# Side-chain replacements in a nanobody against a DUF7793 domain protein

The nanobody covered a helical face and a neighbouring strand of a DUF7793 domain-containing protein from Flavobacteriales, a surface mixing hydrophobic and acidic side chains. All structures and outcomes were computed, and none was measured. Numbering is sequential along each chain, not by an antibody scheme.

Target: MFFVEMPLIEHNKFSIDLIDNNFISLVINEGETIEAEDIHEIYAGYKLLVGENDYVVAVYANPFSSMSKKAREIAANEYSSPKRRKVALISNNLSHVIILSFFMNVNRPKTPIKIFKNEADAHAWLRT

Starting nanobody: EVQLVESGGGLVQAGGSLRLSCVASGITFNSKFSAWYRQPPGNERDWVATIYKDKTAYADSVKGRFTVSRDNAKNTLYLQMNSLEPEDTATYYCWDTREYIWGQGTLVTVSS

Co-folded model of the target and the binder:
Amino acid sequence: MFFVEMPLIEHNKFSIDLIDNNFISLVINEGETIEAEDIHEIYAGYKLLVGENDYVVAVYANPFSSMSKKAREIAANEYSSPKRRKVALISNNLSHVIILSFFMNVNRPKTPIKIFKNEADAHAWLRT
Amino acid sequence: EVQLVESGGGLVQAGGSLRLSCVASGITFNSKFSAWYRQPPGNERDWVATIYKDKTAYADSVKGRFTVSRDNAKNTLYLQMNSLEPEDTATYYCWDTREYIWGQGTLVTVSS
């Protein structure tokens, strides 16, 4: 279970915070599906926290969390940006592996995205 | 049903100031995120400022000169623009994340 106490940005489905300068954490709450309108709020949150700087994101995906087809389309197309250098998905869940595989093959986002079972490996990769 | 209406634009000399307003109907600005964007003539729409509760962020080009704020009682988003430069010339749009909607825009022209 991933969660952040008193995050900078709090929503009933997710929270967004800074791990370090231009290093964002996104925690998706257990059982929640990220919909199209949530994507708009997530990227508004990124803009609030990092402005126009290059940045990386650690996405902590709790059990039974998911992302709708429309949300994936918006994330890959409308919010494509070279400023988002890398995204690490942190999860031990097979469903998240399947979702990421589908996202990479169908929506073909420009940002490098990798899934990791543990935080340390994800953070090491995000800092490279 | 949901509508955002920008106003306060006009012609101003470089170094001058303007205050833009965006009045919402059909929603309330006590939502989580609101923003100002601008579209310079012949260019794409650029981010200007975002407000979330008591937190604000600004594009590098406007930091220290522009201030975003909200008045929940009037359901109005504001952009105070000081020390205006010719490169600030653009149509300014307000934006709300919950409905993912844009206003019609208000034109700001800054002459040298």

## 1. Binder positions 33 and 100

Valine went in place of Phe33, which contacted target Ile9, Ala44, Gly45 and Leu48, and methionine in place of Tyr100, which met target His40 and hydrogen-bonded to Glu78. Predicted binding was far weaker. No reliable complex emerged, perhaps because both aromatic rings were gone.

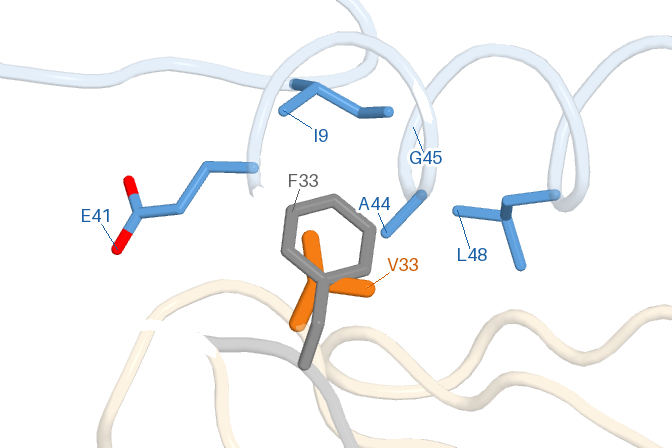
Valine at binder position 33 with target Ile9, Ala44 and Leu48 (old side chain gray, new orange, target blue). Only one of the repeated predictions is pictured each time, with dashes for its possible hydrogen bonds; a bond that most other predictions lack is treated as absent in the text.

## 2. Binder positions 30, 55 and 57

Alanine replaced Asn30, which had no stable target contact, while leucine and asparagine replaced Lys55 and Ala57, both against target Leu48. Predicted binding rose, and all three were kept. Leu55 also reached target Leu8, and Asn57 hydrogen-bonded to the Leu48 backbone. Either CDR2 change could have helped.

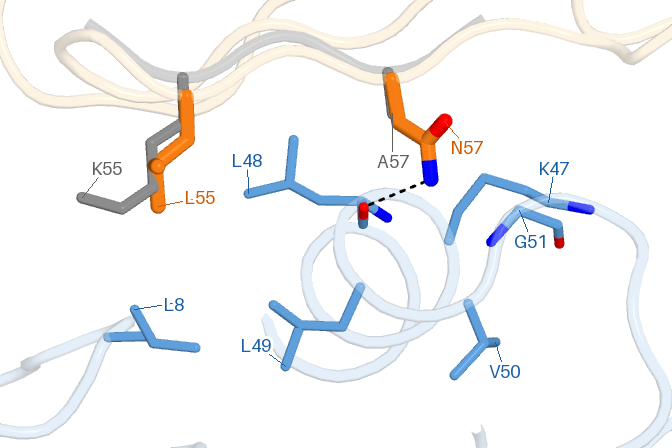
Leucine at 55 and asparagine at 57 with target Leu8 and Leu48.

## 3. Binder positions 55 and 98

Isoleucine went in place of both Leu55, on target Leu8 and Leu48, and Arg98, which grazed target Glu37. The variant was predicted to perform far worse than the best design so far. Ile55 missed Leu8, binder Phe33 left Leu48, and Ile98 rested on target Glu41. Removing a positive charge beside acidic residues may also have hurt.

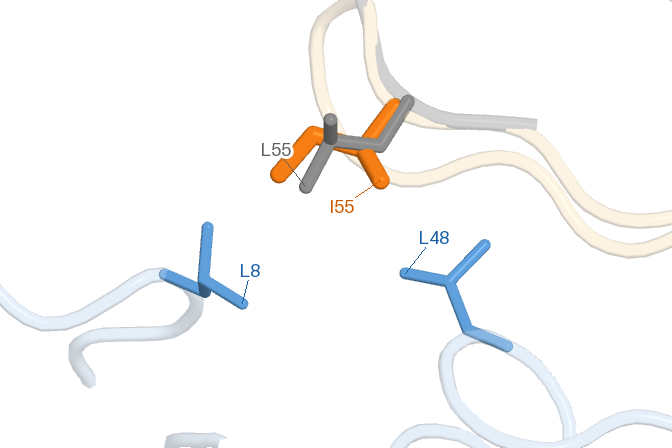
Isoleucine at 55 with target Leu8 and Leu48.

## 4. Binder positions 59, 98 and 100

Histidines replaced Ala59 and Arg98, which brushed target Glu52 and Glu37 respectively, and glutamine replaced Tyr100, on target His40 and Glu78. The variant was a much weaker predicted binder. His59 met Glu52, but binder Asp60 lost its backbone hydrogen bond there, and His98 made no lasting contact. Gln100 hydrogen-bonded to His40 but missed Glu78, plausibly being too short.

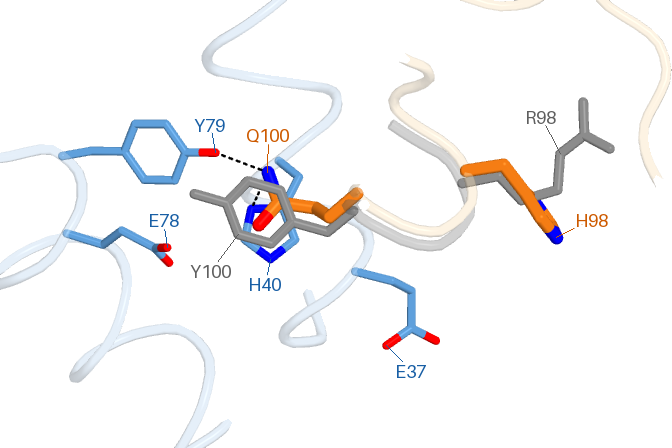
Glutamine at 100 and histidine at 98 with target Glu37, His40 and Glu78.

## 5. Binder positions 34 and 97

Glutamine went in place of Ser34, which had no stable target contact, and valine in place of Thr97, on target Glu41. The pair produced tighter predicted binding and was carried forward. Gln34 stayed off the target, while Val97 added His40. Exchanging a hydroxyl for a methyl may have improved packing at similar size.

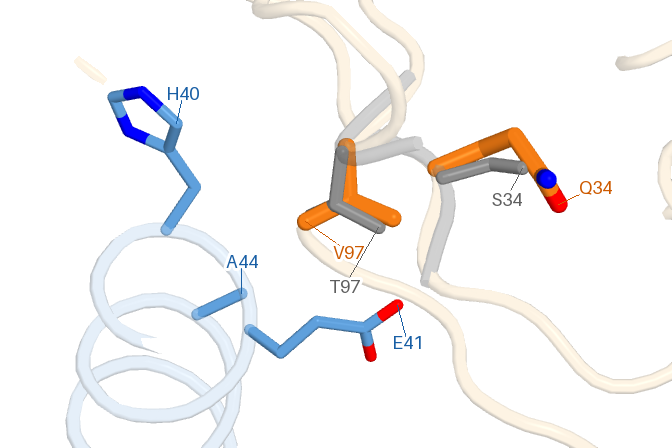
Valine at 97 and glutamine at 34 with target His40, Glu41 and Ala44.

## 6. Binder positions 50 and 57

Tyrosine replaced Thr50, on target Leu48, and histidine replaced Asn57, hydrogen-bonded to that residue's backbone. Predicted binding fell sharply. The model found no dependable pose, possibly because the rings crowded Leu48.

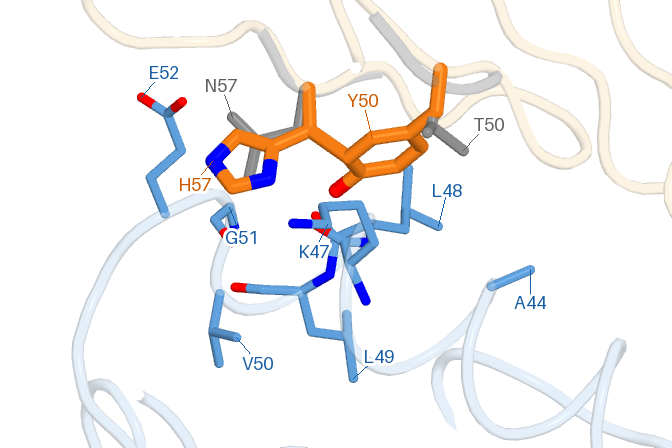
Tyrosine at 50 and histidine at 57, overlaid on the earlier pose, with target Lys47 and Leu48.

## 7. Binder positions 29, 53 and 99

Leucine, arginine and asparagine replaced Phe29, Lys53 and Glu99, none in regular contact with the target. This form was predicted to outperform the best design so far and succeeded it. The new residues also stayed clear, so their contacts did not explain the gain.

Elsewhere, binder Arg98 gained a hydrogen bond to target His11, Phe33 reached target Glu41, and Val97 took over target Ala44 from Trp95. Binder Lys32 lost a salt bridge to Glu41.

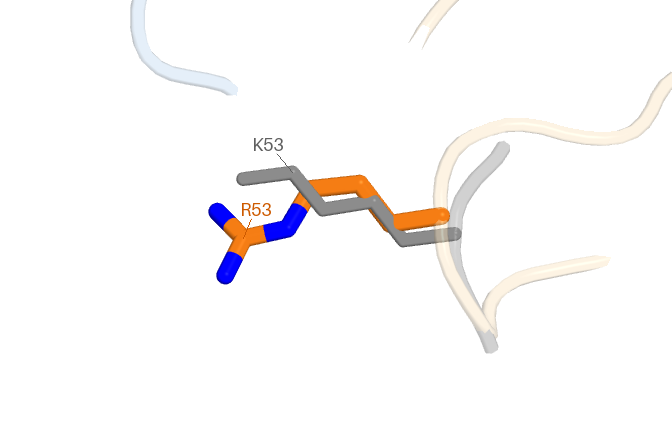
Arginine at 53, with no target residue near enough to draw.

## 8. Binder positions 52, 55 and 100

Isoleucines replaced Tyr52, which lay on target Ile9 and Leu48 and hydrogen-bonded to the Glu10 backbone, and Tyr100, on target His40 and Glu78. Phenylalanine replaced Leu55, on target Leu8 and Leu48. The variant was a far weaker predicted binder, with no credible pose. Isoleucine's side chain could supply neither tyrosine's hydrogen bond, a possible cause.

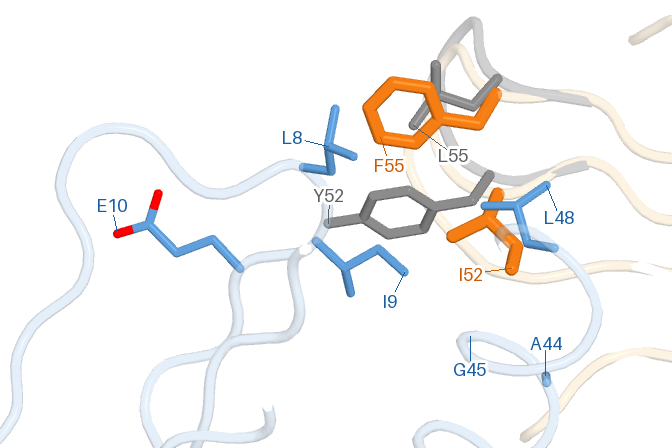
Isoleucine at 52 and phenylalanine at 55, overlaid on the earlier pose, with target Leu8, Ile9, Glu10 and Leu48.

## 9. Binder positions 33 and 55

Leucine went in place of Phe33, which spanned target Ile9, Glu41, Ala44, Gly45 and Leu48, and phenylalanine in place of Leu55, on target Leu8 and Leu48. The result was weaker predicted binding. Phe55 retained both partners, whereas Leu33 kept only Glu41, making the missing ring at 33 the likelier cause.

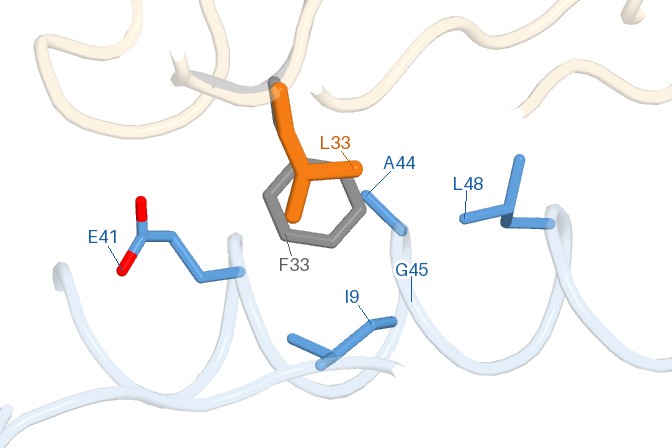
Leucine at 33 with target Ile9, Glu41, Ala44 and Leu48.

## 10. Binder positions 52, 55 and 98

Aspartate replaced Tyr52, on target Ile9, Glu10 and Leu48, and phenylalanine replaced Leu55, on target Leu8 and Leu48. Lysine replaced Arg98, which by now engaged target His11 and Glu37 and formed salt bridges with Asp38 and Glu41. Predicted binding dropped steeply. Asp52 only grazed the hydrophobic patch, and Phe55 missed Leu8. Lys98 merely packed against Glu41, suggesting that charge alone could not reproduce arginine's network.

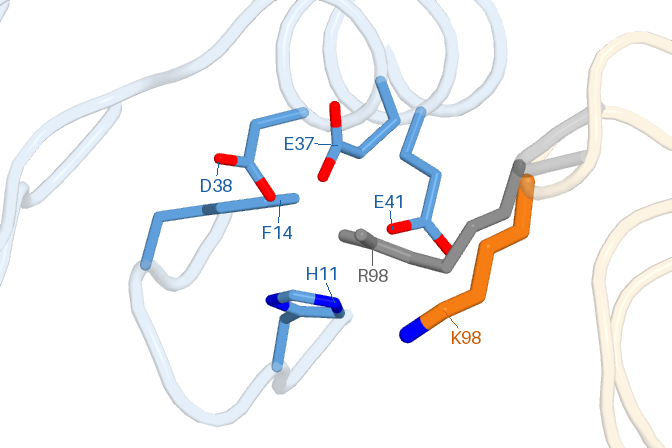
Lysine at 98 with target His11, Glu37, Asp38 and Glu41.

## 11. Binder positions 56, 57 and 59

Valine and glycine replaced Thr56 and Ala59, which skimmed target Leu48 and Glu52 respectively, and glutamine replaced Asn57, hydrogen-bonded to the Leu48 backbone. Predicted performance was about on a par with the best design so far, which was retained. Gln57 preserved the bond and added target Gly51, while Val56 and Gly59 stayed peripheral. Either amide apparently suited position 57.

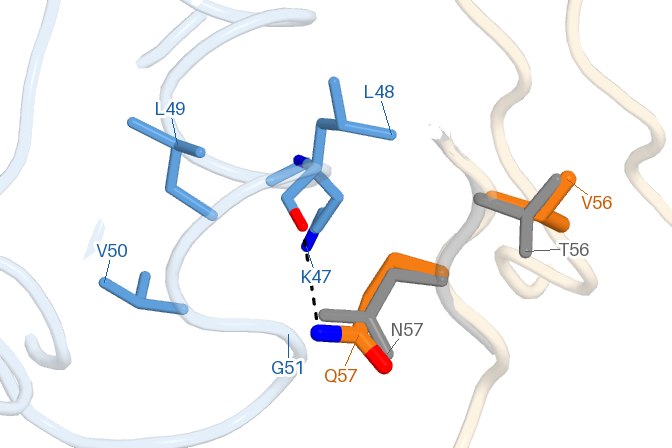
Glutamine at 57 and valine at 56 with target Leu48 and Gly51.

## 12. Binder positions 33 and 52

Leucine replaced Phe33, which bridged target Ile9 and the helix, and tryptophan replaced Tyr52, on target Ile9, Glu10 and Leu48. The variant was a much weaker predicted binder. Leu33 again kept only target Glu41, and binder Tyr100 stopped packing against target Glu78. Trp52 added target Leu8 but lost the Glu10 hydrogen bond, so a larger ring seemed no substitute for tyrosine.

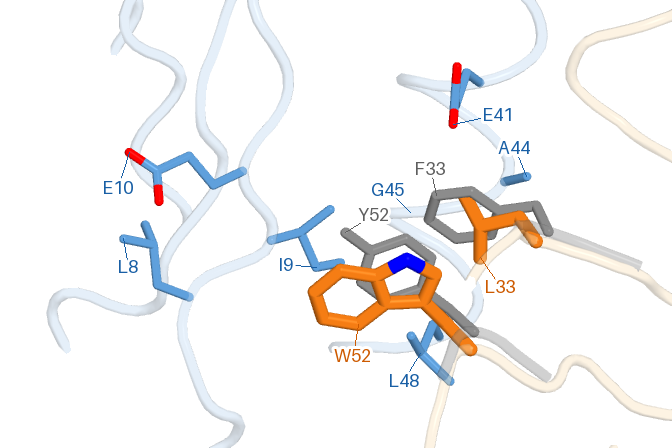
Leucine at 33 and tryptophan at 52 with target Leu8, Ile9, Glu10 and Leu48.

## 13. Binder positions 57 and 97

Glycine went in place of Asn57, bonded to the target Leu48 backbone, and isoleucine in place of Val97, on target His40, Glu41 and Ala44. The pair gave weaker predicted binding. Ile97 kept its partners, but Gly57 lost the bond, and binder Phe33 and Tyr52 both left Leu48. The amide may have steadied that cluster.

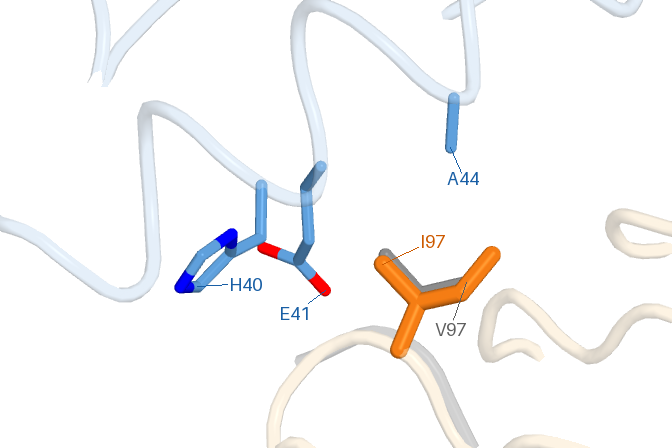
Isoleucine at 97 with target His40, Glu41 and Ala44.

## 14. Binder positions 50, 52 and 97

Phenylalanine replaced Thr50, on target Leu48, and alanine replaced Tyr52, on target Ile9, Glu10 and Leu48. Asparagine replaced Val97, on target His40, Glu41 and Ala44. Predicted binding fell heavily, and no trustworthy arrangement was found. Crowding at 50, a cavity at 52 or polarity at 97 could each have contributed.

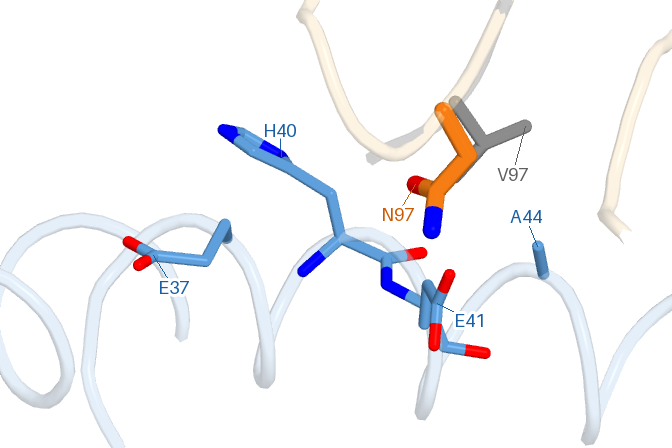
Asparagine at 97, overlaid on the earlier pose, with target His40, Glu41 and Ala44.

## 15. Binder positions 52 and 57

Glycine replaced Tyr52 and phenylalanine replaced Asn57, whose hydrogen bonds went to the target backbone at Glu10 and Leu48 respectively. This form was predicted to fare far worse than the best design so far. Its placement was uncertain, possibly because neither new residue could make those side-chain bonds.

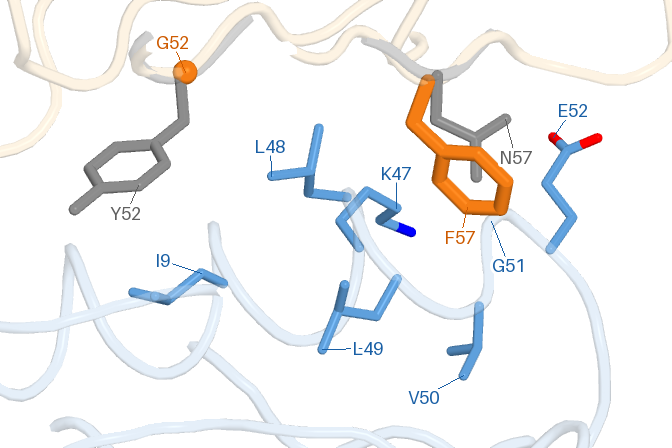
Glycine at 52 and phenylalanine at 57, overlaid on the earlier pose, with target Ile9 and Leu48.

## 16. Binder positions 54 and 55

Threonine went in place of Asp54, which had no stable target contact, and alanine in place of Leu55, on target Leu8 and Leu48. The variant was a far weaker predicted binder. Binder Asn57 gained a hydrogen bond to the target Lys47 backbone, but Arg98 stopped packing against target His11. Thr54 stayed clear, and Ala55 was probably too short to reach Leu8.

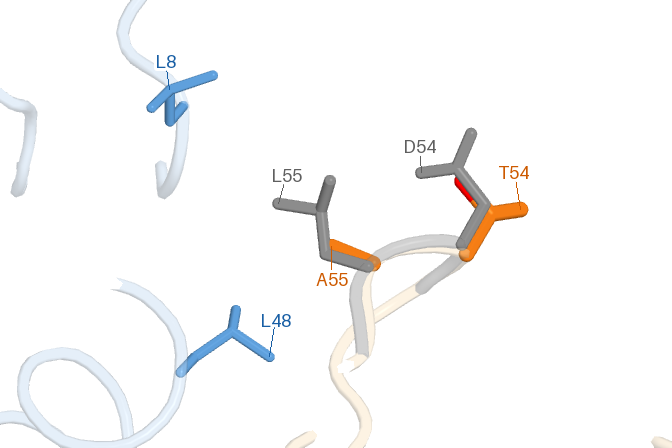
Alanine at 55 and threonine at 54 with target Leu8 and Leu48.

## Final design and target preferences

Variant 7, which included the replacements from variants 2 and 5, was best overall. Its interface was modelled with confidence, and its predicted binding far exceeded that of the start.

Final nanobody: EVQLVESGGGLVQAGGSLRLSCVASGITLASKFQAWYRQPPGNERDWVATIYRDLTNYADSVKGRFTVSRDNAKNTLYLQMNSLEPEDTATYYCWDVRNYIWGQGTLVTVSS

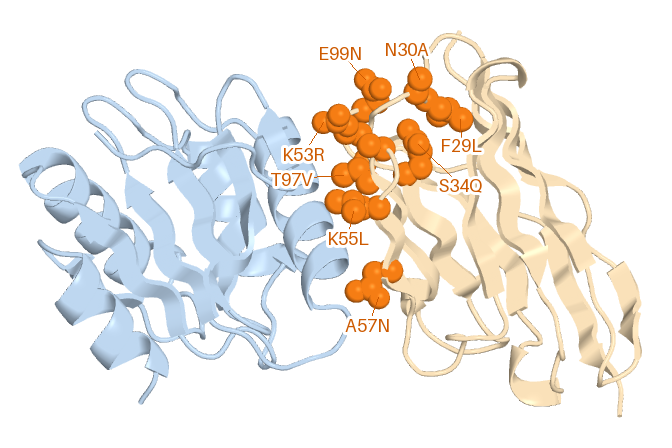
The final complex, with the target pale blue, the binder pale orange and side chains differing from the start as orange spheres.

Because replacements came in groups, individual preferences remained inferences. The predictions favored a hydrophobic cluster over target Leu8, Ile9 and Leu48, built from binder Phe33, Tyr52 and Leu55, with compact Thr50 alongside. They also favored hydrogen bonds to the target backbone, from Tyr52 and an amide at 57. Framework Trp47 and Asp60, never varied, met the end of the target helix.

In CDR3, the predictions favored valine at 97, arginine at 98 facing target Asp38 and Glu41, and tyrosine at 100 reaching target Glu78. They argued against smaller side chains at 33, rings at 50 or 57, and giving up Tyr52, Leu55, Arg98 or Tyr100, even for similar chemistry.